# Shaping a nanobody against the ribonuclease P protein

On the ribonuclease P protein component from Bellilinea, the surface this nanobody covers is built around one helix, where acidic and polar side chains lie beside exposed leucine. A second helix, the edge of a strand and nearby loops complete the site. The structures and outcomes that follow all come from computation, and none has been measured in an assay.

Target sequence: MKRKFRLRRSNDFKRVRQSGKSFTHPFVVLSVLSNEEGQLRIGITASKAVGSAVDRNRAKRRLRAVVDGLLPRMQAGWDVVLIARKPVLTADFEDLTQSVLELLTRAHVIVENGTRFDDRA

Starting nanobody: QVQLVESGGGVVQTGDSLMLSCTVSGHISSKAALGWFRQTPRKQREFVAAINRKFGFTIYGNSVKGRFTVSRDNAKNMVYLRMNSLKPEDTAVYFCAVAKNLLNFLYGPSSIDYWGQGTQVTVSS

Here is the predicted structure of the unmutated complex.
């Protein structure tokens, strides 16, 4: 995931989780908050219930790969936090992708009809 | 060979509800997505709603979100579209569609593997 799309600070993660709107799935929790900068910024973390640091890093890596495939469909103006839950470790990758797509669509982050975000940000 | 047969179209009044059905015959992947597009004479086919077979995840077009519900019955190989609070701008030919996954519905009509013949929905004032 390109550096320009990263939420970097723990305080930014906390702000989005506390002030944003959340959507839950067995694989992942999504929190979104609109931003005035008009950019798309994405943070990925793992719940403590996922397990060891090795397991949490693996779960984050799997979600990052999912997000990388969806970036062309995500619109600007959102801070987005994804929180991996334990089933991410063993879930089929296409199933993870479709679950994240469903949550992003419910959150109004998905751009319809194929316009790539990174060509416009 | 995959075939799609729609039913349930018709003429209704503004504010009415209508349910479309589509029967899928033939083999489709458990990872496939089923859904609906619609078309008016002056426009390209517009995405309406889709559901994946495996988990029942749904996506909706912005113009129908909150009013329409897509559902499926995997045992019967059917997909449904319940349309509530219908408006004259919902008047269109509605097409059942099958694609490899949900993302293909967002890519547009060229990414659809199979189409039905369409059923007319007309919403009068």
């Amino acid at each position: 995931m390109k550096r320009k799309f990263r939420l970097r600070r723990s305080n930014d993660f906390k702000r989005v989780r506390q002030s944003g709107k959340s959507f839950t799935h067995p694989f992942v929790v999504l929190s979104v908050l609109s931003n005035e900068e008009g950019q798309l910024r994405i943070g990925i973390t793992a719940s403590k219930a996922v397990g060891s640091a090795v397991d949490r890093n693996r779960a984050k890596r799997r979600l990052r790969a999912v997000v990388d495939g969806l970036l062309p469909r995500m619109q600007a103006g959102w801070d987005v936090v994804l929180i991996a839950r334990k089933p991410v470790l063993t879930a089929d990758f296409e199933d993870l992708t479709q679950s994240v797509l469903e949550l992003l669509t419910r959150a109004h982050v998905i751009v319809e009809n194929g316009t790539r975000f990174d060509d416009r940000a | 060979q995959v075939q799609l047969v729609e039913s349930g179209g018709g003429v209704v009044q503004t504010g009415d509800s209508l349910m479309l059905s589509c029967t899928v015959s033939g083999h489709i992947s458990s990872k496939a997505a089923l859904g609906w597009f619609r078309q008016t004479p002056r426009k390209q086919r517009e995405f309406v709603a889709a559901i994946n077979r495996k988990f029942g995840f749904t996506i909706y077009g912005n113009s129908v979100k909150g009013r329409f519900t897509v559902s499926r019955d995997n045992a019967k190989n059917m997909v449904y579209l319940r349309m509530n609070s219908l408006k004259p701008e919902d008047t269109a030919v509605y097409f059942c569609a099958v694609a490899k996954n949900l993302l293909n519905f967002l890519y547009g009509p060229s990414s659809i593997d199979y189409w039905g013949q369409g059923t007319q929905v007309t919403v009068s004032s």

Residues are numbered sequentially along each chain, without an antibody numbering scheme. At the start, the binder's CDR2 lies along the main helix from target D95 to T105, while CDR3 reaches target L70, R73 and L101. Each step mutates the current lead, the best design so far, and is compared with it.

## 1. F55M

Binder F55, in CDR2, packs against target D95. What happens when its ring becomes a flexible methionine?

Predicted affinity rises, and F55M becomes the current lead. M55 also packs against D95, so the contacts alone do not explain the gain. A slimmer chain may settle more easily beside the aspartate.

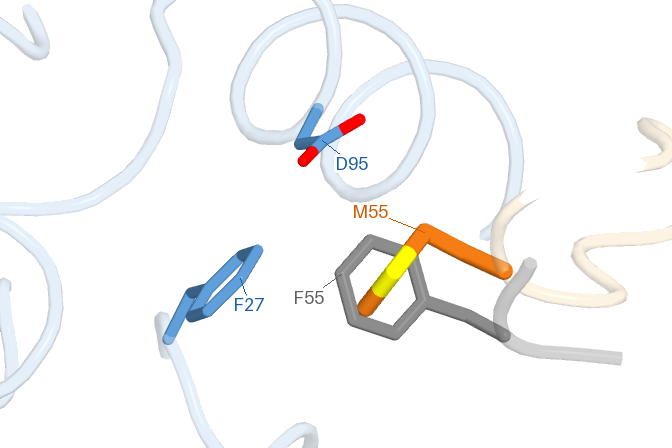
F55M near target F27 and D95, with the old side chain in gray, the new one in orange and target residues in blue. Each close-up shows one of several predicted models, with close polar atoms joined by dashes; a bond that most other predictions lack is treated as absent in the text.

## 2. M55F/Y107V/S110E

Binder M55 rests on target D95. In CDR3, Y107 leans on target R73, and S110 has no lasting partner. How do phenylalanine, valine and glutamate fare in their places?

The variant ranks about level with the lead, which stays. F55 touches target F27 and D95, V107 only grazes R73, and E110 finds no partner. Binder N101 gains a hydrogen bond to target E94. Gains and losses may cancel, but they cannot be separated here.

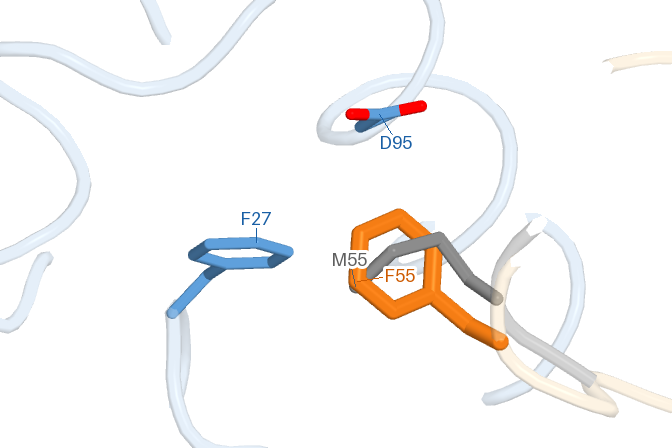
M55F beside target F27 and D95.

## 3. L106I

In the current lead, CDR3 residue L106 packs against target E112. Does it matter where this side chain branches?

It does: L106I is expected to enhance affinity, and it joins F55M in the lead. Isoleucine keeps the contact with target E112 and adds R73 and I110. Branching nearer the backbone probably fits more hydrocarbon against the target's isoleucine and the nonpolar stem of its arginine.

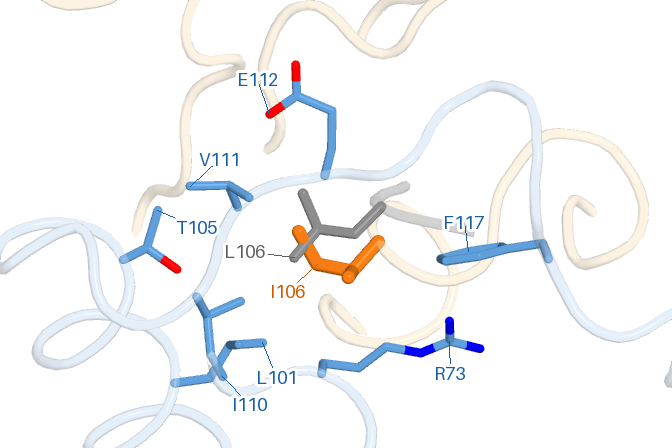
L106I among target R73, L101, I110 and E112.

## 4. M55F/N104S/Y107N

Binder M55 contacts target D95, Y107 contacts target R73, and N104 in CDR3 holds nothing steadily. What comes of restoring the ring at 55 and putting small polar residues at the other two?

This combination scores below the lead and is dropped. N107 hydrogen-bonds to target R73, F55 touches F27 and D95, and S104 stays free. The bond from binder N101 to target E94 appears again. Undoing the methionine may contribute, but evidently new hydrogen bonds do not guarantee a better design.

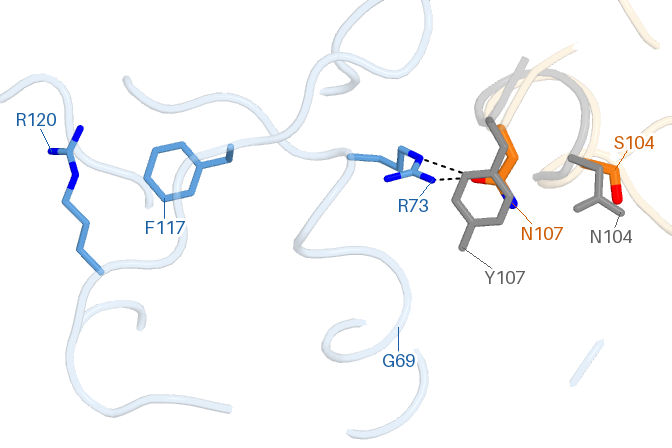
Y107N and N104S, with target G69, R73, F117 and R120.

## 5. F57P

Binder F57, in CDR2, spreads across target H25, Q98, S99 and E102. Can proline's compact ring do that job?

Predicted affinity falls sharply, and the lead keeps F57. No reliable binding pose emerges. Proline cannot span the same surface, and its constrained backbone may also distort the loop.

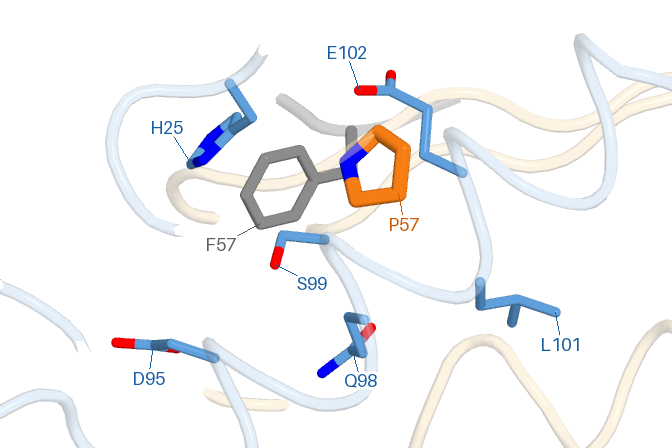
F57P laid onto the earlier design's pose, near target H25, Q98, S99 and E102.

## 6. N101S/L102K/S110R

In CDR3, N101 brushes target E94 and Q98, L102 packs on Q98 and hydrogen-bonds to it through the backbone, and S110 is free. What do a serine and two positive charges bring?

The variant ranks far worse and is discarded, with no dependable pose to inspect. Losing the leucine's packing is a plausible cause, as is adding positive charge to a loop near target R73. No single mutation can be blamed.

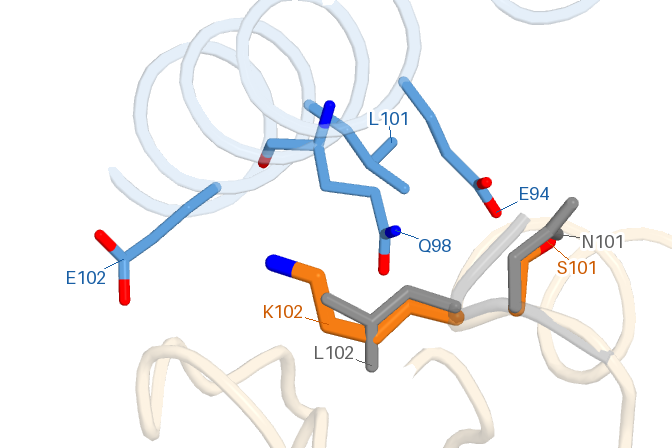
L102K and N101S laid onto the earlier design's pose, near target E94, Q98, L101 and E102.

## 7. S110N

Binder S110 makes no steady contact with the target. Would a somewhat longer polar side chain change anything?

Predicted affinity is essentially unchanged, and serine stays. N110 finds no stable partner either, which suggests that this position lies outside the working interface.

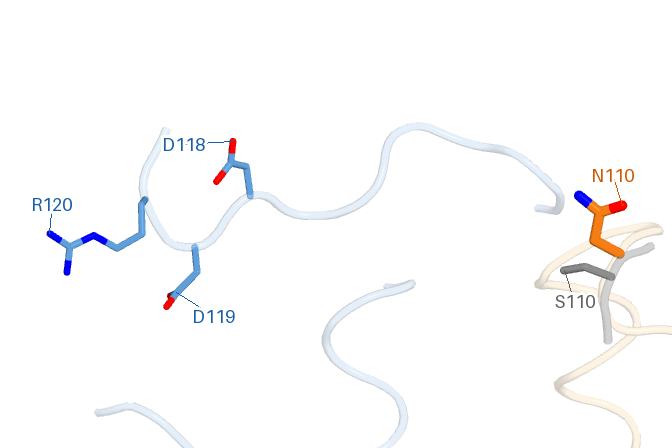
S110N with target D118, D119 and R120.

## 8. Y107P

Binder Y107 lies against target R73. How does CDR3 respond to a proline here?

The design scores far below the lead and is set aside. Its placement on the target becomes uncertain. Since valine was tolerated here in step 2, albeit with other mutations, proline's restricted backbone is a likelier culprit than the missing aromatic ring.

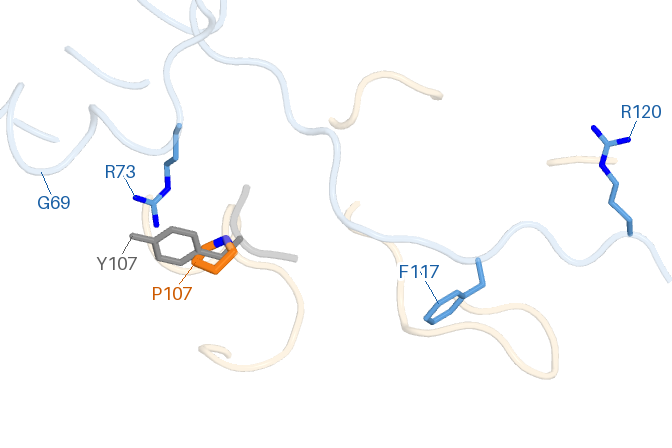
Y107P with target G69, R73, F117 and R120.

## 9. F57Y

Binder F57 covers target H25, Q98, S99 and E102, all polar residues. What does adding a hydroxyl to its ring do?

It is expected to reduce affinity greatly, so phenylalanine remains. The model cannot settle on a pose. The ring may sit too snugly to admit another atom, and together with step 5 this points to a need for its particular shape.

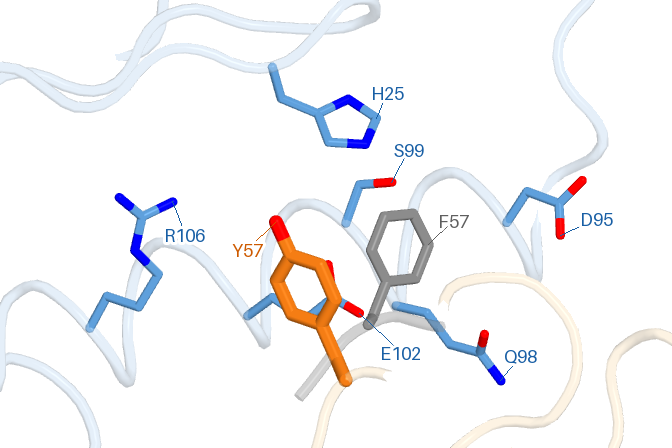
F57Y among target H25, Q98, S99, E102 and R106.

## 10. L103N

Binder L103, in CDR3, packs against target L70 and L101. Can asparagine, similar in size but polar, stand in?

The variant ranks far worse, lacks a trustworthy pose and is not kept. An amide between two leucines would give up water without gaining hydrogen-bond partners, which probably explains the loss.

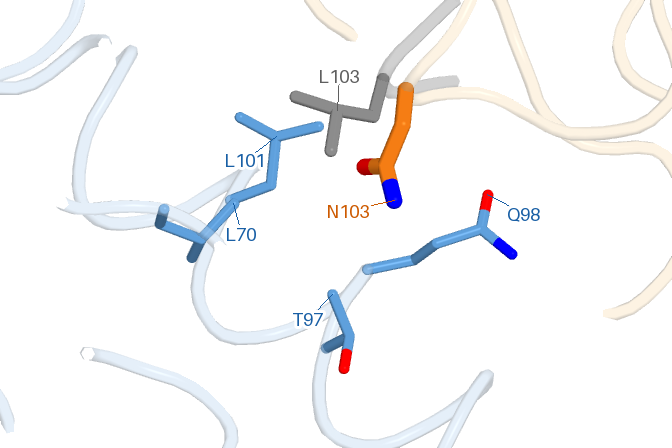
L103N laid onto the earlier design's pose, near target L70, T97, Q98 and L101.

## 11. S110T

Binder S110 still has no regular partner on the target. What about threonine, which adds a methyl group?

The two designs rank about the same, and the lead carries on. T110 makes no lasting contact, so small neutral polar residues appear interchangeable here.

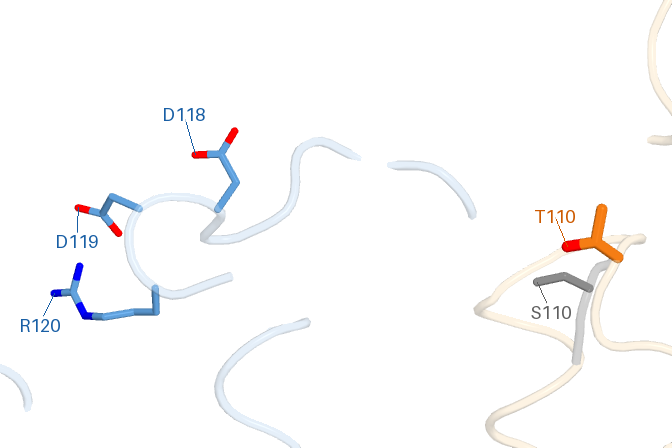
S110T with target D118, D119 and R120.

## 12. I106F

Binder I106 nestles against target R73, I110 and E112. How does a larger hydrophobic side chain fare there?

Predicted affinity drops steeply, and isoleucine is retained. No convincing pose is found. With both leucine and isoleucine accommodated, the likely problem is that a broad, rigid ring does not fit the space.

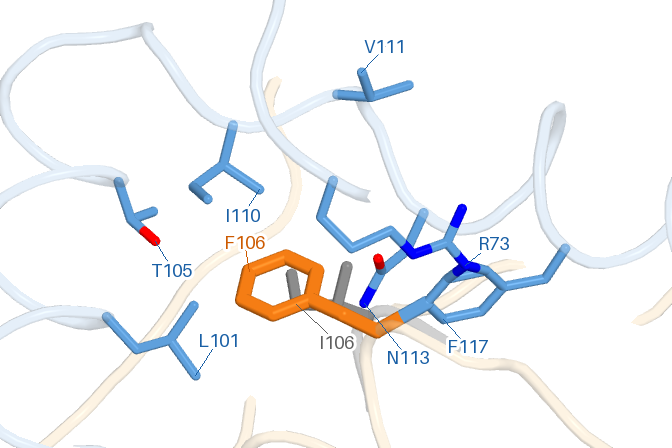
I106F among target R73, L101, T105 and I110.

## 13. I59L/Y107E/S110R

CDR2 residue I59 packs on target L101 and T105, binder Y107 rests on target R73, and binder S110 is unengaged. What follows from a leucine, an acid and a base at these positions?

The trio scores far below the lead and is abandoned. Glutamate could in principle pair with target R73, but there is no reliable pose to show it. Altered packing at 59 may be responsible. So may the binder's R110, shared with step 6, though it is never tested alone.

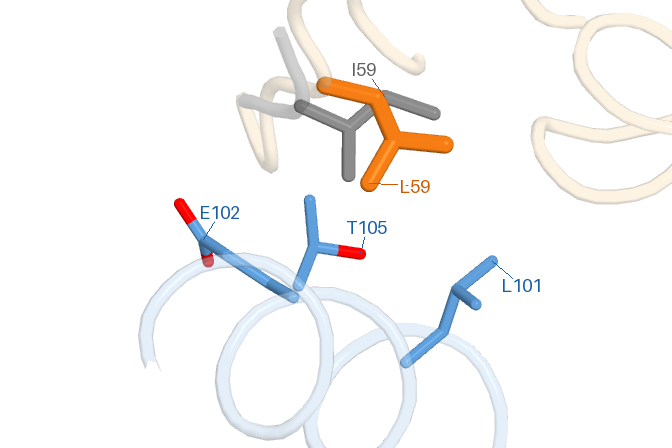
I59L beside target L101, E102 and T105.

## 14. F105W

Binder F105 sits in CDR3 without steadily touching the target. What happens when it grows into tryptophan?

The mutation is expected to reduce affinity substantially, and F105 stays. W105 makes no steady contact either. Binder N101 gains its hydrogen bond to target E94, but binder L103 loses its packing on target L101. The larger ring probably acts indirectly, by reshaping the loop.

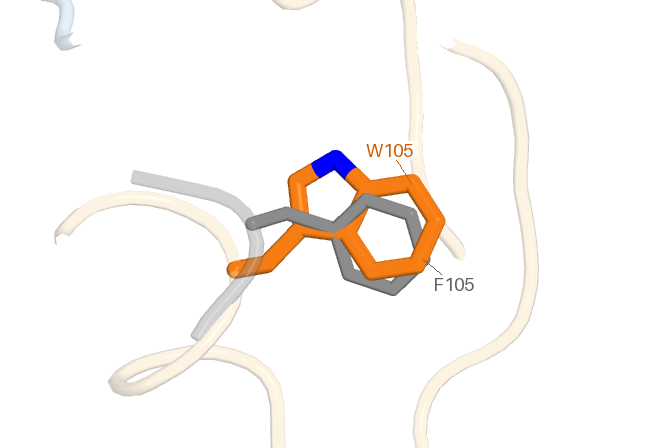
F105W, with no target residue close enough to be drawn.

## 15. L102V

Binder L102 holds target Q98 through both side-chain packing and a backbone hydrogen bond. Will a shorter hydrophobic residue serve?

L102V ranks far worse and is left behind, with no well-defined pose. Valine may fall short of target Q98, or its branching may disturb the backbone that forms the bond.

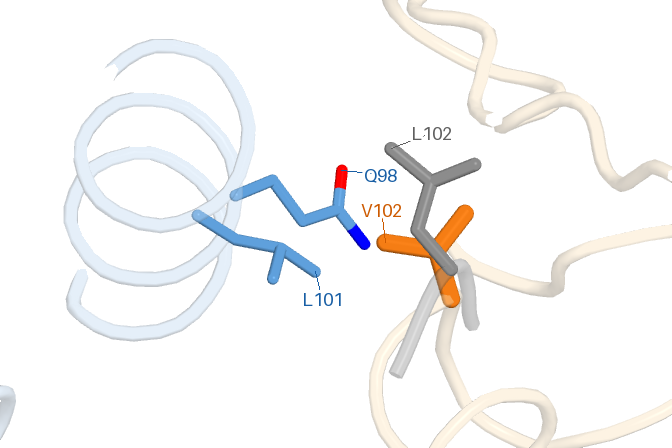
L102V beside target Q98 and L101.

## 16. L103I/I106L/Y107G

Binder L103 packs on target L70 and L101, binder I106 on target R73, I110 and E112, and binder Y107 on R73. What if leucine and isoleucine trade places while 107 loses its side chain?

Predicted affinity falls, so the lead is unchanged. I103 only skims target L70, R73, T97 and L101, and G107 grazes R73 and N113. L106 packs on target L101 and makes a backbone hydrogen bond to R73. Looser packing overall is a likely reason, and the favorable mutation of step 3 has also been undone.

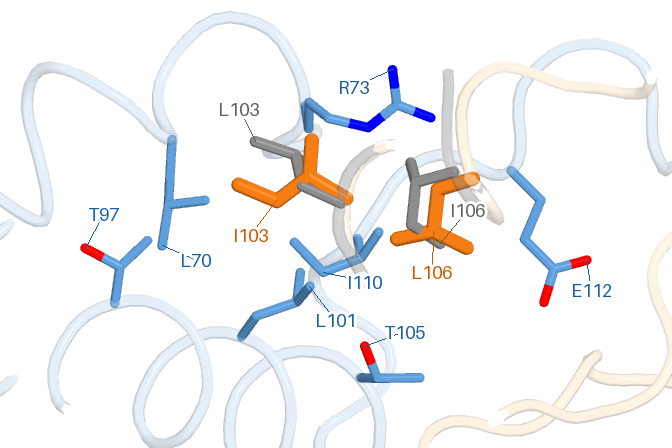
I106L and L103I among target L70, R73, T97, L101 and I110.

## 17. N104G/I106V/Y107D

Binder N104 has no steady partner, I106 contacts target R73, I110 and E112, and Y107 lies on R73. How do three smaller residues fare, one of them acidic?

The variant scores above the lead and replaces it, carrying all three mutations. D107 forms a salt bridge with target R73 and a backbone hydrogen bond to R116. V106 packs on target R73, L101 and I110, while G104 remains free. Binder L103 trades target L70 for R73, and framework N62 gains a hydrogen bond to target H108.

Charge pairing is an attractive explanation, but no variant isolates it, and step 13 also placed an acid at 107. The smaller neighbors may help the loop settle.

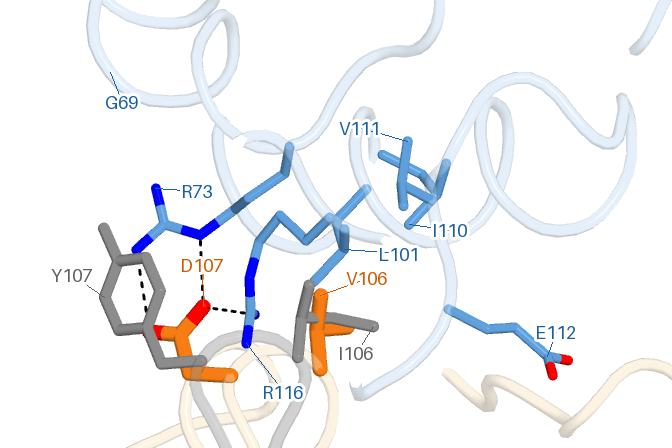
I106V and Y107D among target R73, L101, I110, E112 and R116.

## 18. M55R

Binder M55 packs against the negatively charged target D95. What does a positively charged arginine do here?

Predicted affinity falls a long way, and methionine stays. The complex has no credible pose. Binder K54 already pairs with target D95, so a second, bulky cation may crowd or repel it.

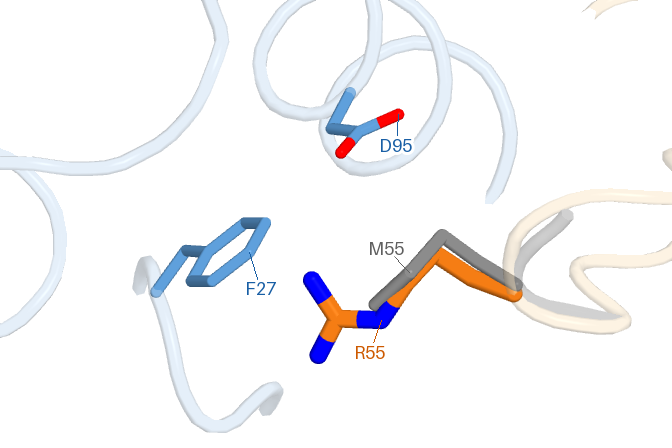
M55R laid onto the earlier design's pose, near target F27 and D95.

## What this target wants

The best design comes from step 17 and carries F55M/N104G/L106V/Y107D relative to the start. It ranks far better than the starting nanobody, and its interface is predicted with confidence.

Final nanobody: QVQLVESGGGVVQTGDSLMLSCTVSGHISSKAALGWFRQTPRKQREFVAAINRKMGFTIYGNSVKGRFTVSRDNAKNMVYLRMNSLKPEDTAVYFCAVAKNLLGFVDGPSSIDYWGQGTQVTVSS

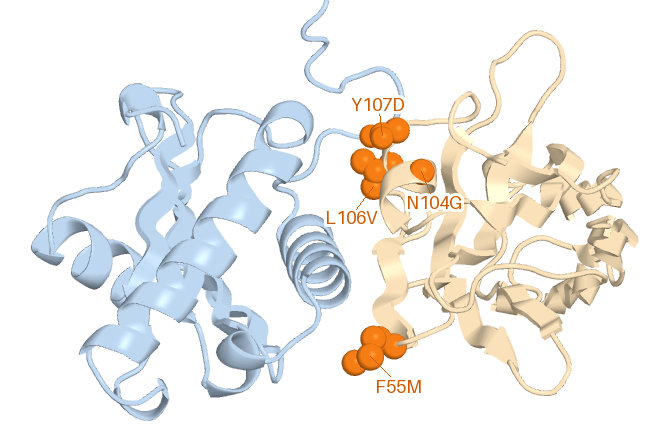
The whole final complex, with the target in pale blue, the binder in pale orange and the side chains that differ from the start as orange spheres.

Along the main helix, the predictions favor a closely fitted CDR2: methionine at 55 beside the salt bridge from binder K54 to target D95, and phenylalanine at 57 across target H25, Q98, S99 and E102. Binder T58 hydrogen-bonds to target E102, and I59 covers target L101, E102 and T105. Framework N62 and K65 add hydrogen bonds around target H108 and E112, although they, like K54 and T58, were never varied.

In CDR3, the predictions favor leucines at 102 and 103, against target Q98 and L101 respectively, and a compact branched residue at 106 against target R73 and I110. Aspartate at 107 pairs with target R73, though its support comes only in combination with G104 and V106. Binder position 110 accepts serine, asparagine or threonine about equally.

The predictions argue against arginine at binder position 55, tyrosine at 57, proline at 57 or 107, valine at 102, asparagine at 103, and larger rings at 105 or 106. Even a residue that never steadily touches the target can matter, probably because it shapes the loop that does.